# Reading a designed interface one substitution at a time: heavy and light chains against Xre

Our target is the HTH-type transcriptional regulator Xre from Bacillaceae.

Target sequence: MSILAKRMRHIREIKGHSQTKVAHALGISNVQLSRYESSERKPDPDFIKNIADFYEVSTDYLLGIIDTYTHQHSDEIDKVLNDPELGLWFKDIKDSAPERQEELRQFWEFIKMKEKNRKPEDKQK

Starting antibody Fv, with each chain numbered sequentially from its first residue: VH: QVQLQQPGAELVMPGASVKLSCKASGYLFRSSSMHWVKQRPGEGLEWIGEIFLFNDRTNDNQKFKGKATLTVDKSSSTAYMQLSSLTSEDSAVYYCAREGVGYGAGGAMAYWGQGTSVTVSS VL: DIQMTQSPSSLSASLGGKVTITCKASQDIKKFLAWYQHKPGKGPRLLIHYADRLQPGIPSRFSGSGSGRDYSFSISNLEPVDIATYYCLQGQDSYTFGAGTKLELK

A model of the two together, with the target as the first chain:
């Protein structure tokens, strides 16, 4: 099974969607999505770009070029941005000097390490 | 946190159309959809359909084909449902609901508006 | 369309007691089933998704189980705040609510 097929399935399962729902969202049949996720059929490059955009992950991740969930941070960031006070704080960081951004990047890595060390029953992400 | 704002009430004439709004505060993931749900007085919840924010595609309950039209304006983070050819059967509370995000929560309607009460006058 | 048969339509129960509500689907829904609490004047509240996964902030006295076509939902140690109407929702292909169960206290 290709890396592309495994990662497509993995992201869908993490988000908790059925194949039927994703197929409806993408305008393809259940059979087509099933074949892509099982490696029975290779999607064309336009579809790969489209599903990467849909899941908000990089095409490099889907294709196995990188191992990190680039947009996994966006799921965590969405929780932050949904908080009115934290959303304003994040906007302030975005507009700050590069040196300050690097300091905060190091602090953010610390927060992510704490999230990875939580028990399985703890809130993920 | 995500909040969904709906107008409290709409009074409309039979035969007319009404366009109900649902304004979301917070980020709307592209893999999410906005759902609409009907509840007549004394009755249960009934799914009308959903609109996918990625490409404006809809998944509609066939019972509401021709009655309800779902749209979304991503620039204002507002979903709309237009109800046409209104009759007394359309008098109900209409909820918008959005799917949750995170581990295992997709496909479940985790965030709900307070509902818009539509009354089709006689 | 997938039909959902929810039972019972109403319940009367005592504080501290336990109730069980069931939903049966017309076909395998692969655990894509959620449970909702609905009180007058408020939007519905998601309690359980994927048949048995408790939403954050929902007390553990709420539980769900099931697979295939047959699903159950239970509330133990009933409290006055649990007076509501409860619905199952399947979300595999399209979305179908059960007819609801109105919970009252004796």
């Amino acid at each position: 099974m290709s890396i592309l097929a495994k990662r497509m399935r993995h992201i869908r399962e993490i988000k908790g969607h059925s194949q039927t729902k994703v197929a409806h969202a993408l305008g393809i049949s259940n059979v087509q999505l099933s074949r892509y996720e099982s490696s029975e059929r290779k999607p064309d490059p336009d579809f790969i770009k489209n599903i990467a955009d849909f899941y908000e992950v990089s095409t490099d991740y889907l294709l196995g070029i990188i191992d990190t969930y680039t947009h996994q941070h966006s799921d965590e960031i969405d929780k932050v941005l949904n908080d009115p006070e934290l959303g304003l704080w994040f906007k302030d960081i975005k507009d700050s000097a590069p040196e300050r951004q690097e300091e905060l990047r190091q602090f953010w890595e610390f927060i992510k390490m704490k999230e990875k060390n939580r028990k399985p029953e703890d809130k993920q992400k | 946190q995500v909040q969904l704002q709906q107008p409290g009430a709409e009074l409309v004439m039979p035969g007319a159309s009404v366009k109900l709004s649902c304004k979301a505060s917070g980020y709307l993931f592209r893999s999410s959809s906005m759902h609409w749900v009907k509840q007549r007085p004394g009755e249960g919840l009934e799914w009308i359909g959903e609109i996918f924010l990625f490409n404006d595609r809809t998944n509609d309950n066939q019972k509401f084909k021709g009655k309800a039209t779902l749209t979304v304006d991503k620039s204002s983070s507002t979903a709309y449902m237009q109800l046409s050819s209104l009759t007394s059967e359309d008098s109900a509370v209409y909820y918008c609901a959005r799917e949750g995000v995170g581990y295992g929560a997709g496909g479940a309607m985790a965030y709900w508006g307070q509902g818009t009460s539509v009354t089709v006058s006689s | 369309d997938i039909q959902m048969t929810q039972s019972p339509s109403s319940l009367s129960a005592s504080l501290g007691g336990k109730v069980t509500i069931t939903c049966k689907a017309s076909q395998d829904i692969k655990k894509f089933l959620a449970w909702y609490q609905h009180k007058p004047g408020k939007g519905p509240r998601l309690l359980i998704h994927y048949a048995d996964r408790l939403q954050p902030g929902i007390p553990s006295r709420f539980s769900g189980s099931g697979s295939g076509r047959d699903y159950s939902f239970s509330i133990s140690n009933l409290e006055p705040v649990d007076i509501a109407t409860y619905y199952c929702l399947q979300g595999q292909d399209s979305y179908t609510f059960g007819a609801g169960t109105k919970l009252e206290l004796k």

Everything that follows, structures and outcomes alike, comes from a model's computed judgement of binding; none of it has been measured.

## 1. Light p.Asp93Thr

The first candidate changes one residue in light CDR-L3. It is computed to be neutral, so the starting design remains the current lead. Asp93 rests against the target's Thr20. Thr93 does too, and it also reaches His24. Light Gln92 gains a hydrogen bond to Ser18, while heavy Arg57 loses its packing against Gly27. Perhaps these small gains and losses simply cancel.

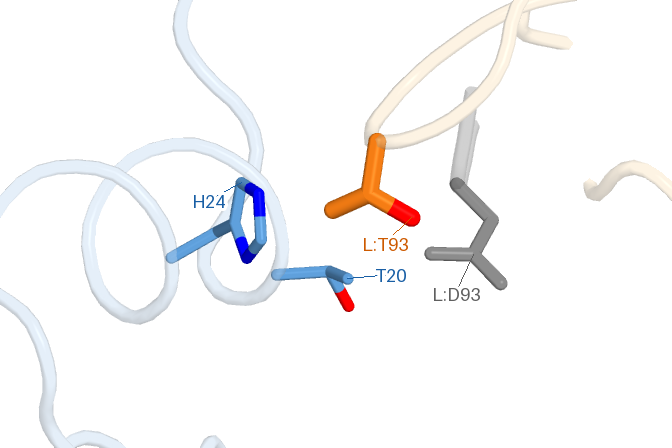
Close-up of light p.Asp93Thr, with the old side chain in gray, the new one in orange, and the target's Thr20 and His24 in blue. In every panel, a dashed line is a polar contact in that particular model; the description keeps to bonds found in a majority of the models.

## 2. Heavy p.Gly104Asp + heavy p.Gly107Ala + light p.Asp93Asn

Here two CDR-H3 glycines change together with the light-chain position we just visited. The candidate is inferior by the score, and the lead stays put. Heavy Gly104 only grazed the target's Ile14, and Asp104 finds no lasting contact. Ala107 still just brushes Gly16 and His17, and light Asn93 stays against Thr20. Meanwhile heavy Tyr103 loses its packing on Ile14. One plausible factor is that a charged Asp104 has little to offer a nonpolar isoleucine, but three substitutions came together and none can be blamed alone.

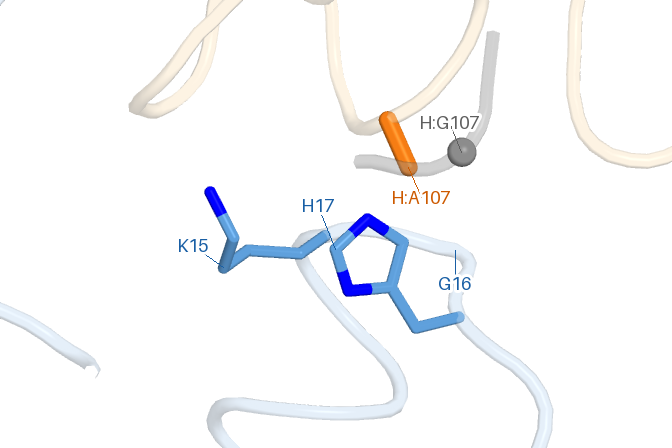
Close-up of heavy p.Gly107Ala beside the target's Lys15, Gly16 and His17.

## 3. Heavy p.Glu99Ala

Now a single substitution in CDR-H3. The modelled interaction gets much weaker, and the lead is unchanged. Glu99 forms a salt bridge with the target's Lys21. Alanine has no charge to offer that lysine, which probably accounts for much of the drop. The model no longer settles on a dependable placement for this candidate, so we cannot read new contacts from it.

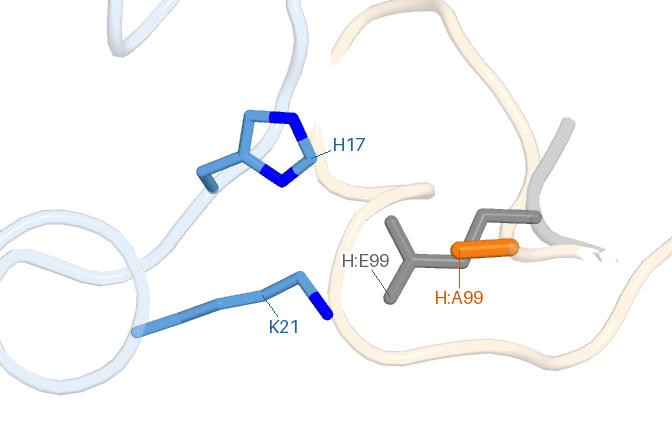
Close-up of heavy p.Glu99Ala near the target's His17 and Lys21.

## 4. Heavy p.Asn59Arg

This one sits in CDR-H2. The substitution is computed to be favorable, and the candidate becomes the current lead, carrying Arg59 forward. Asn59 lay against the target's His24; the longer Arg59 covers both His24 and Lys21. That extra reach may help, although it also brings two positive charges close together, which should count against it. Elsewhere, the backbone of light Gln92 gains a hydrogen bond to Thr20, and heavy Arg57 loses its packing on Gly27.

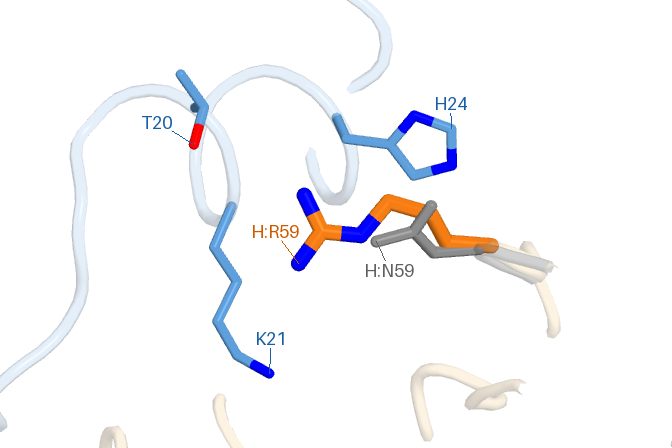
Close-up of heavy p.Asn59Arg with the target's Thr20, Lys21 and His24.

## 5. Heavy p.Arg59Phe + light p.Phe32Pro

We return to position 59 and add a change in light CDR-L1. By the score this candidate is far inferior, so Arg59 and light Phe32 both stay. Phe59 keeps the contact with the target's His24 but gives up Lys21. Light Phe32 had rested on His17 and Ser18, whereas Pro32 merely grazes Gly16. Losing that aromatic surface is a likely contributor. Heavy Tyr27 and Ser31 also lose their hydrogen bonds to Glu56 and His17, and the pair cannot be untangled.

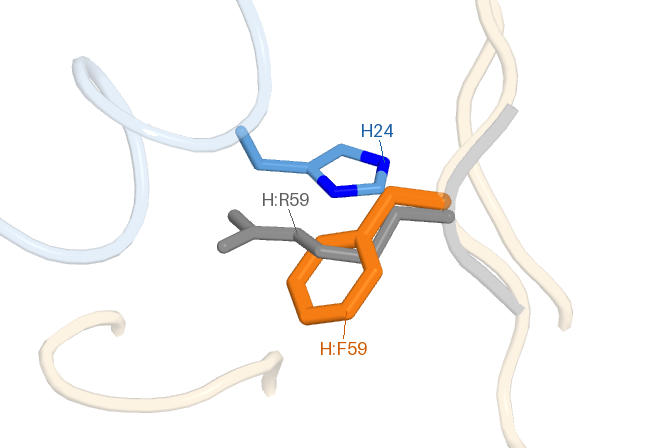
Close-up of heavy p.Arg59Phe beside the target's His24.

## 6. Heavy p.Arg57Ile + heavy p.Gly102Ser

One change falls in CDR-H2, the other in CDR-H3. The modelled interaction is essentially unchanged, and the lead holds. The Arg57 side chain hydrogen-bonds to the backbone of the target's His24; Ile57, which cannot do that, only skims His24 and Ala25. Ser102, however, picks up hydrogen bonds to Glu85 through both its backbone and its side chain. Those may offset the loss at 57, along with a lost hydrogen bond from heavy Ser33 to Lys21.

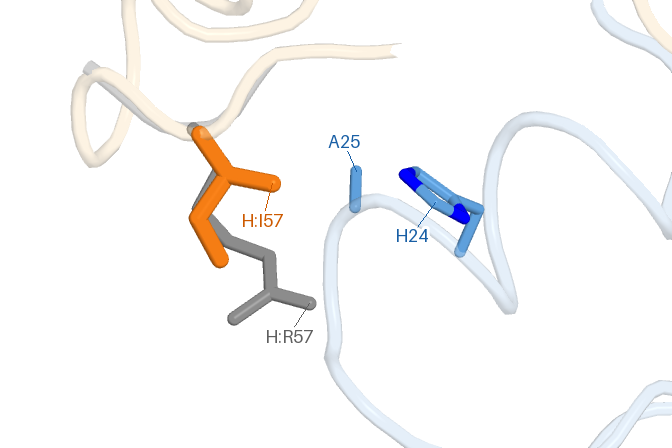
Close-up of heavy p.Arg57Ile with the target's His24 and Ala25.

## 7. Heavy p.Ser33Asp + heavy p.Phe54Arg

Two charged residues enter here, in CDR-H1 and CDR-H2. The pair is computed to be unfavorable, and neither is kept. On paper that is surprising: Asp33 forms a salt bridge with the target's Lys21, and Arg54 forms one with Glu56. But Phe54 had been lying against Leu26, Asn50, Asp53 and Phe54 of the target, and Arg54 no longer covers Leu26 or Asn50. The new charges perhaps fail to repay that lost nonpolar contact. Hydrogen bonds from heavy Tyr27, Arg30 and Ser31 disappear as well.

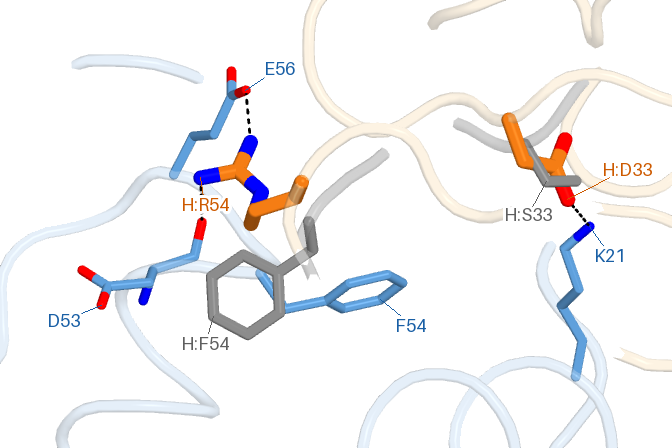
Close-up of heavy p.Phe54Arg and heavy p.Ser33Asp with the target's Lys21, Asp53, Phe54 and Glu56.

## 8. Heavy p.Phe52Ile + heavy p.Gly100Lys

Next come a CDR-H2 aromatic and a CDR-H3 glycine. This candidate is superior by the score and takes over as the current lead, with Ile52 and Lys100 carried forward. Phe52 touched the target's Lys21, His24 and Ala25; the smaller Ile52 keeps only Ala25. Position 100 has no lasting target contact before or after. Around them, heavy Ser31, Arg57 and Val101 gain packing on His17, Ala25 and Lys15, while heavy Gly106 and light Tyr95 each lose a hydrogen bond. The improvement may come from this resettling, but the contacts do not say which substitution drives it.

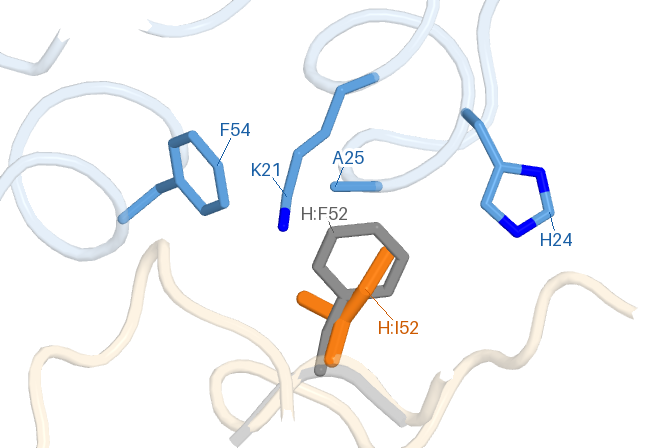
Close-up of heavy p.Phe52Ile with the target's Lys21, His24, Ala25 and Phe54.

## 9. Heavy p.Arg30Tyr + heavy p.Arg98Pro

Two arginines are replaced, one in CDR-H1 and one in CDR-H3. The modelled interaction gets far weaker, and both arginines remain in the lead. Arg30 lies against the target's Glu56 and hydrogen-bonds to it through its backbone; Arg98 just grazes Asn82. Removing a positive charge beside Glu56 could plausibly hurt. Still, the model finds no trustworthy placement for this candidate, and the two changes are not separated.

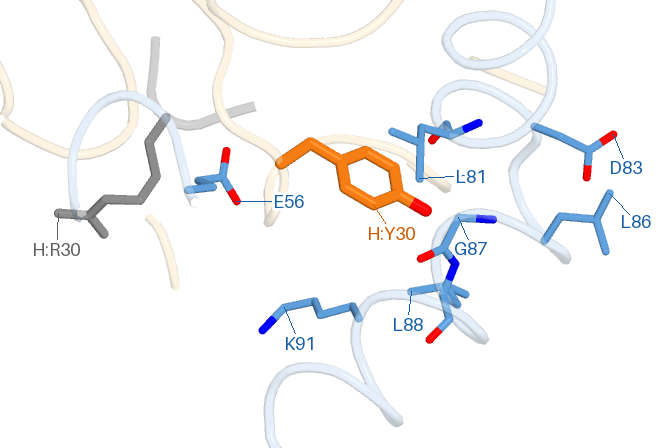
Close-up of heavy p.Arg30Tyr near target residues including Glu56 and Leu81.

## 10. Heavy p.Phe29Ser + heavy p.Arg59Asn + heavy p.Tyr103Glu

Three substitutions arrive together, one in each heavy-chain loop, and position 59 goes back to its original asparagine. The combination is computed to be favorable and becomes the current lead, with all three kept. Phe29 had rested on the target's Leu81; Ser29 instead hydrogen-bonds to Glu56, a sensible partner for a small polar side chain. Asn59 stays on His24 but leaves Lys21. Glu103 gives up the tyrosine's packing on Ile14 yet keeps the backbone-to-backbone hydrogen bond there. Light Gln92 loses its bond to Thr20. How the credit divides is unknown.

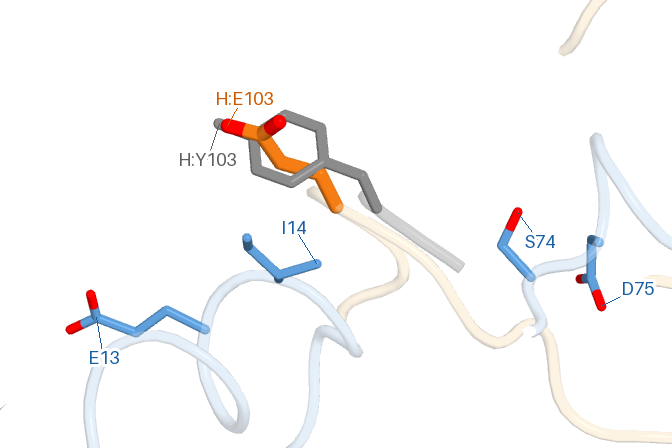
Close-up of heavy p.Tyr103Glu with the target's Glu13, Ile14, Ser74 and Asp75.

## 11. Heavy p.Phe54Ala + light p.Phe32Trp

Two aromatic positions change, one on each chain. The result is inferior by the score, and both phenylalanines stay. Ala54 touches only the target's Phe54, having lost Leu26 and Asp53. Light Trp32 actually spreads a little further, over Gly16, His17 and Ser18. So the shrunken side chain at heavy 54 is the more visible loss, though the pairing leaves that an inference. Backbone hydrogen bonds from heavy Arg30 and Gly106 also vanish, while light Gln92 regains one to Thr20.

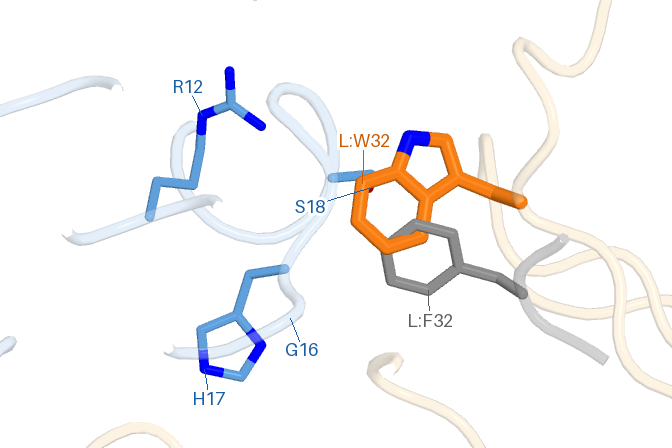
Close-up of light p.Phe32Trp with the target's Arg12, Gly16, His17 and Ser18.

## 12. Light p.Phe32Leu

This time light position 32 changes alone. The substitution is computed to be unfavorable, and Phe32 is retained. Phenylalanine rests on the target's His17 and Ser18; leucine only brushes Ser18. With nothing else altered, the drop belongs to this position, and the smaller, non-aromatic side chain probably covers too little of the surface.

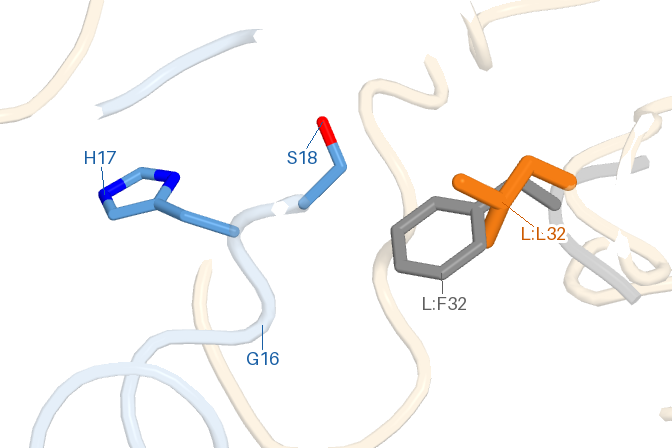
Close-up of light p.Phe32Leu with the target's Gly16, His17 and Ser18.

## 13. Heavy p.Asn59His + heavy p.Gly102Ser + heavy p.Gly106His

Position 59 is back, now alongside two CDR-H3 glycines. The modelled interaction becomes much weaker, and the lead is untouched. His59 still lies against the target's His24, and His106 keeps its backbone-to-backbone bond with Gly16. Ser102, by contrast, loses the backbone bonds that Gly102 made with Lys15 and Gly16. That is the clearest loss on view, but it need not be the whole story: the same serine came through an earlier pairing at no net cost.

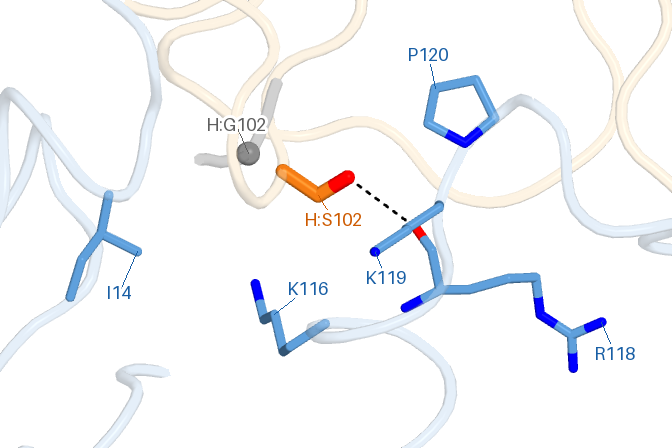
Close-up of heavy p.Gly102Ser with target residues including Ile14 and Lys116.

## 14. Heavy p.Phe54Glu + heavy p.Glu103Asp

Heavy 54 receives an acid, and the acid at 103 gets shorter. By a wide margin this candidate is inferior by the score, so the lead keeps Phe54 and Glu103. Glu54 loses the packing on the target's Leu26 and Phe54 and sits near Asp53, where like charges should repel. Asp103 merely grazes Ile14, without the earlier backbone hydrogen bond. Light Tyr95 gains a bond to Lys21, evidently not enough to compensate.

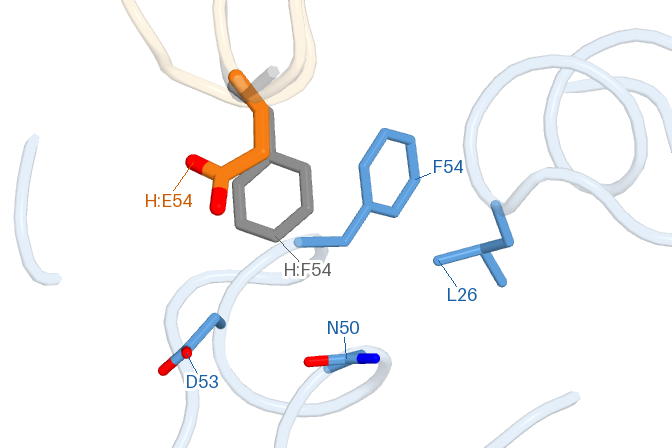
Close-up of heavy p.Phe54Glu with the target's Leu26, Asn50, Asp53 and Phe54.

## 15. Heavy p.Tyr27Thr + heavy p.Asn55Ser + heavy p.Glu99Arg

One residue changes in each heavy-chain loop. The set is computed to be strongly unfavorable, and nothing is carried forward. In the lead, Tyr27 hydrogen-bonds to the target's Glu56, the Asn55 side chain bonds to the backbone of Ala25, and Glu99 pairs with Lys21. Arginine at 99 would set positive against positive, a likely problem given what alanine did there. The predicted placement is again unreliable, so the other two shares stay unknown.

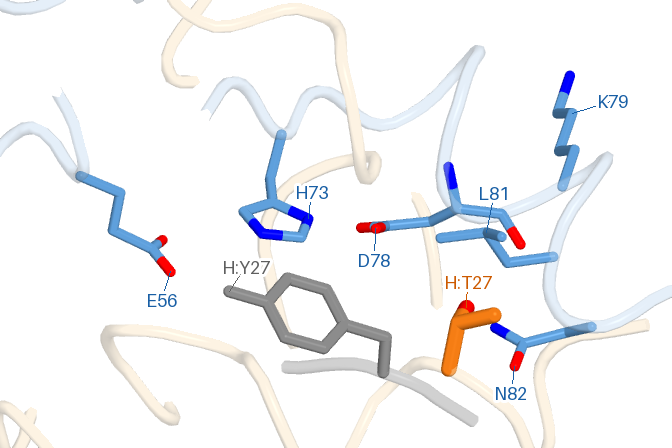
Close-up of heavy p.Tyr27Thr near target residues including Glu56, His73 and Leu81.

## 16. Heavy p.Arg98Asn + light p.Pro56Glu

One substitution sits in CDR-H3, the other in light CDR-L2. This candidate is superior by the score and becomes the current lead, now with Asn98 and light Glu56. The contacts do not explain it. Arg98 had a salt bridge with the target's Asp78, and Asn98 makes no lasting contact at all. Light position 56 touches nothing on the target in either version.

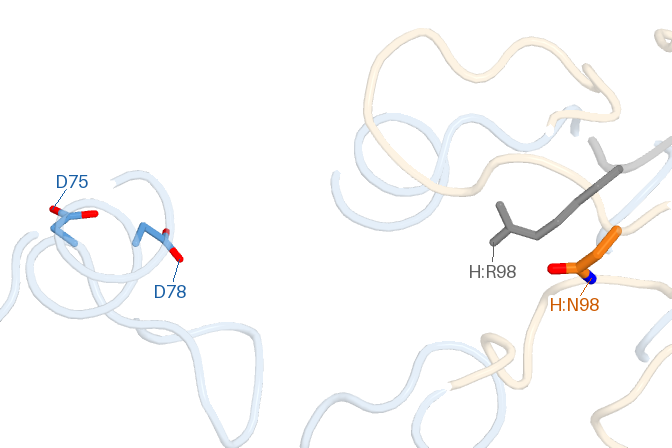
Close-up of heavy p.Arg98Asn with the target's Asp75 and Asp78.

## 17. Heavy p.Glu103Arg + light p.Ile29Val

Finally, position 103 swaps negative for positive, with a light CDR-L1 trim alongside. The score barely distinguishes this candidate from the lead, which stays as it is. Arg103 keeps the backbone-to-backbone hydrogen bond with the target's Ile14, and light position 29 has no lasting contact either way. Since that bond does not involve the side chain, it is reasonable that the swap costs little.

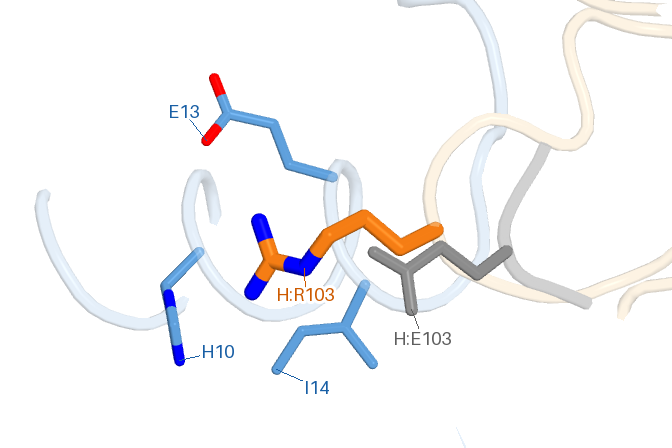
Close-up of heavy p.Glu103Arg with the target's His10, Glu13 and Ile14.

## Where the lead ends up

The overall best is the candidate with heavy p.Arg98Asn + light p.Pro56Glu, built on the earlier gains. Compared with the start, it carries heavy Ser29, Ile52, Asn98, Lys100 and Glu103, plus light Glu56. Its modelled interaction is far stronger than the starting design's.

Final design, heavy and light chains: VH: QVQLQQPGAELVMPGASVKLSCKASGYLSRSSSMHWVKQRPGEGLEWIGEIILFNDRTNDNQKFKGKATLTVDKSSSTAYMQLSSLTSEDSAVYYCANEKVGEGAGGAMAYWGQGTSVTVSS VL: DIQMTQSPSSLSASLGGKVTITCKASQDIKKFLAWYQHKPGKGPRLLIHYADRLQEGIPSRFSGSGSGRDYSFSISNLEPVDIATYYCLQGQDSYTFGAGTKLELK

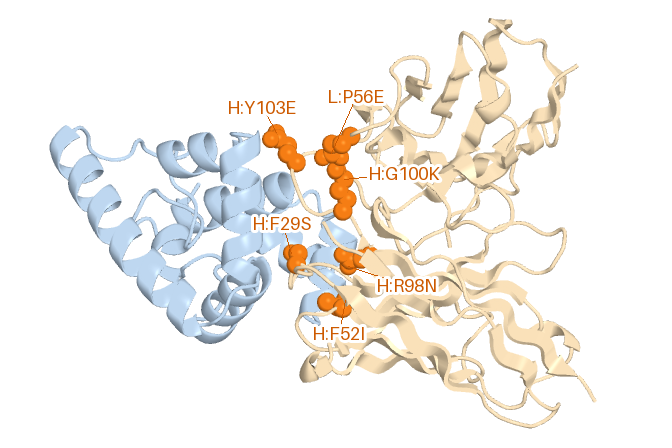
The whole final complex, with the target in pale blue, the binder in pale orange, and the side chains that differ from the start as orange spheres.

## What this target wants from a binder

The predictions favor a negative charge facing the target's Lys21. Heavy Glu99 is the best-supported case: alanine alone is very costly, and arginine fails in company. Heavy Glu50 also pairs with Lys21, but was never varied.

They favor aromatic side chains at two places. Light Phe32 covers His17 and Ser18, and leucine alone is worse; proline and tryptophan also appear in losing combinations. Heavy Phe54 covers Leu26, Asn50, Asp53 and Phe54. Arginine, alanine and glutamate all lose there, though always with a partner change, so that lesson is strong but not isolated.

Around Ala25, a compact nonpolar residue such as heavy Ile52 looks suitable, again from a paired test. Near Glu56, keeping heavy Tyr27 and Arg30 seems prudent, since both were replaced only in candidates that fell badly. The CDR-H3 backbone bonds to Ile14, Lys15 and Gly16 look worth protecting, which argues for caution with glycines 102 and 106.

Other positions are more forgiving. Light 93 accepts threonine, heavy 103 works with glutamate or arginine, and heavy 59 serves as asparagine or arginine. What the predictions advise against is removing Glu99's charge, shrinking light Phe32, or placing an acid beside Asp53. And the gain at heavy 98 and light 56 is a reminder that visible contacts do not account for everything.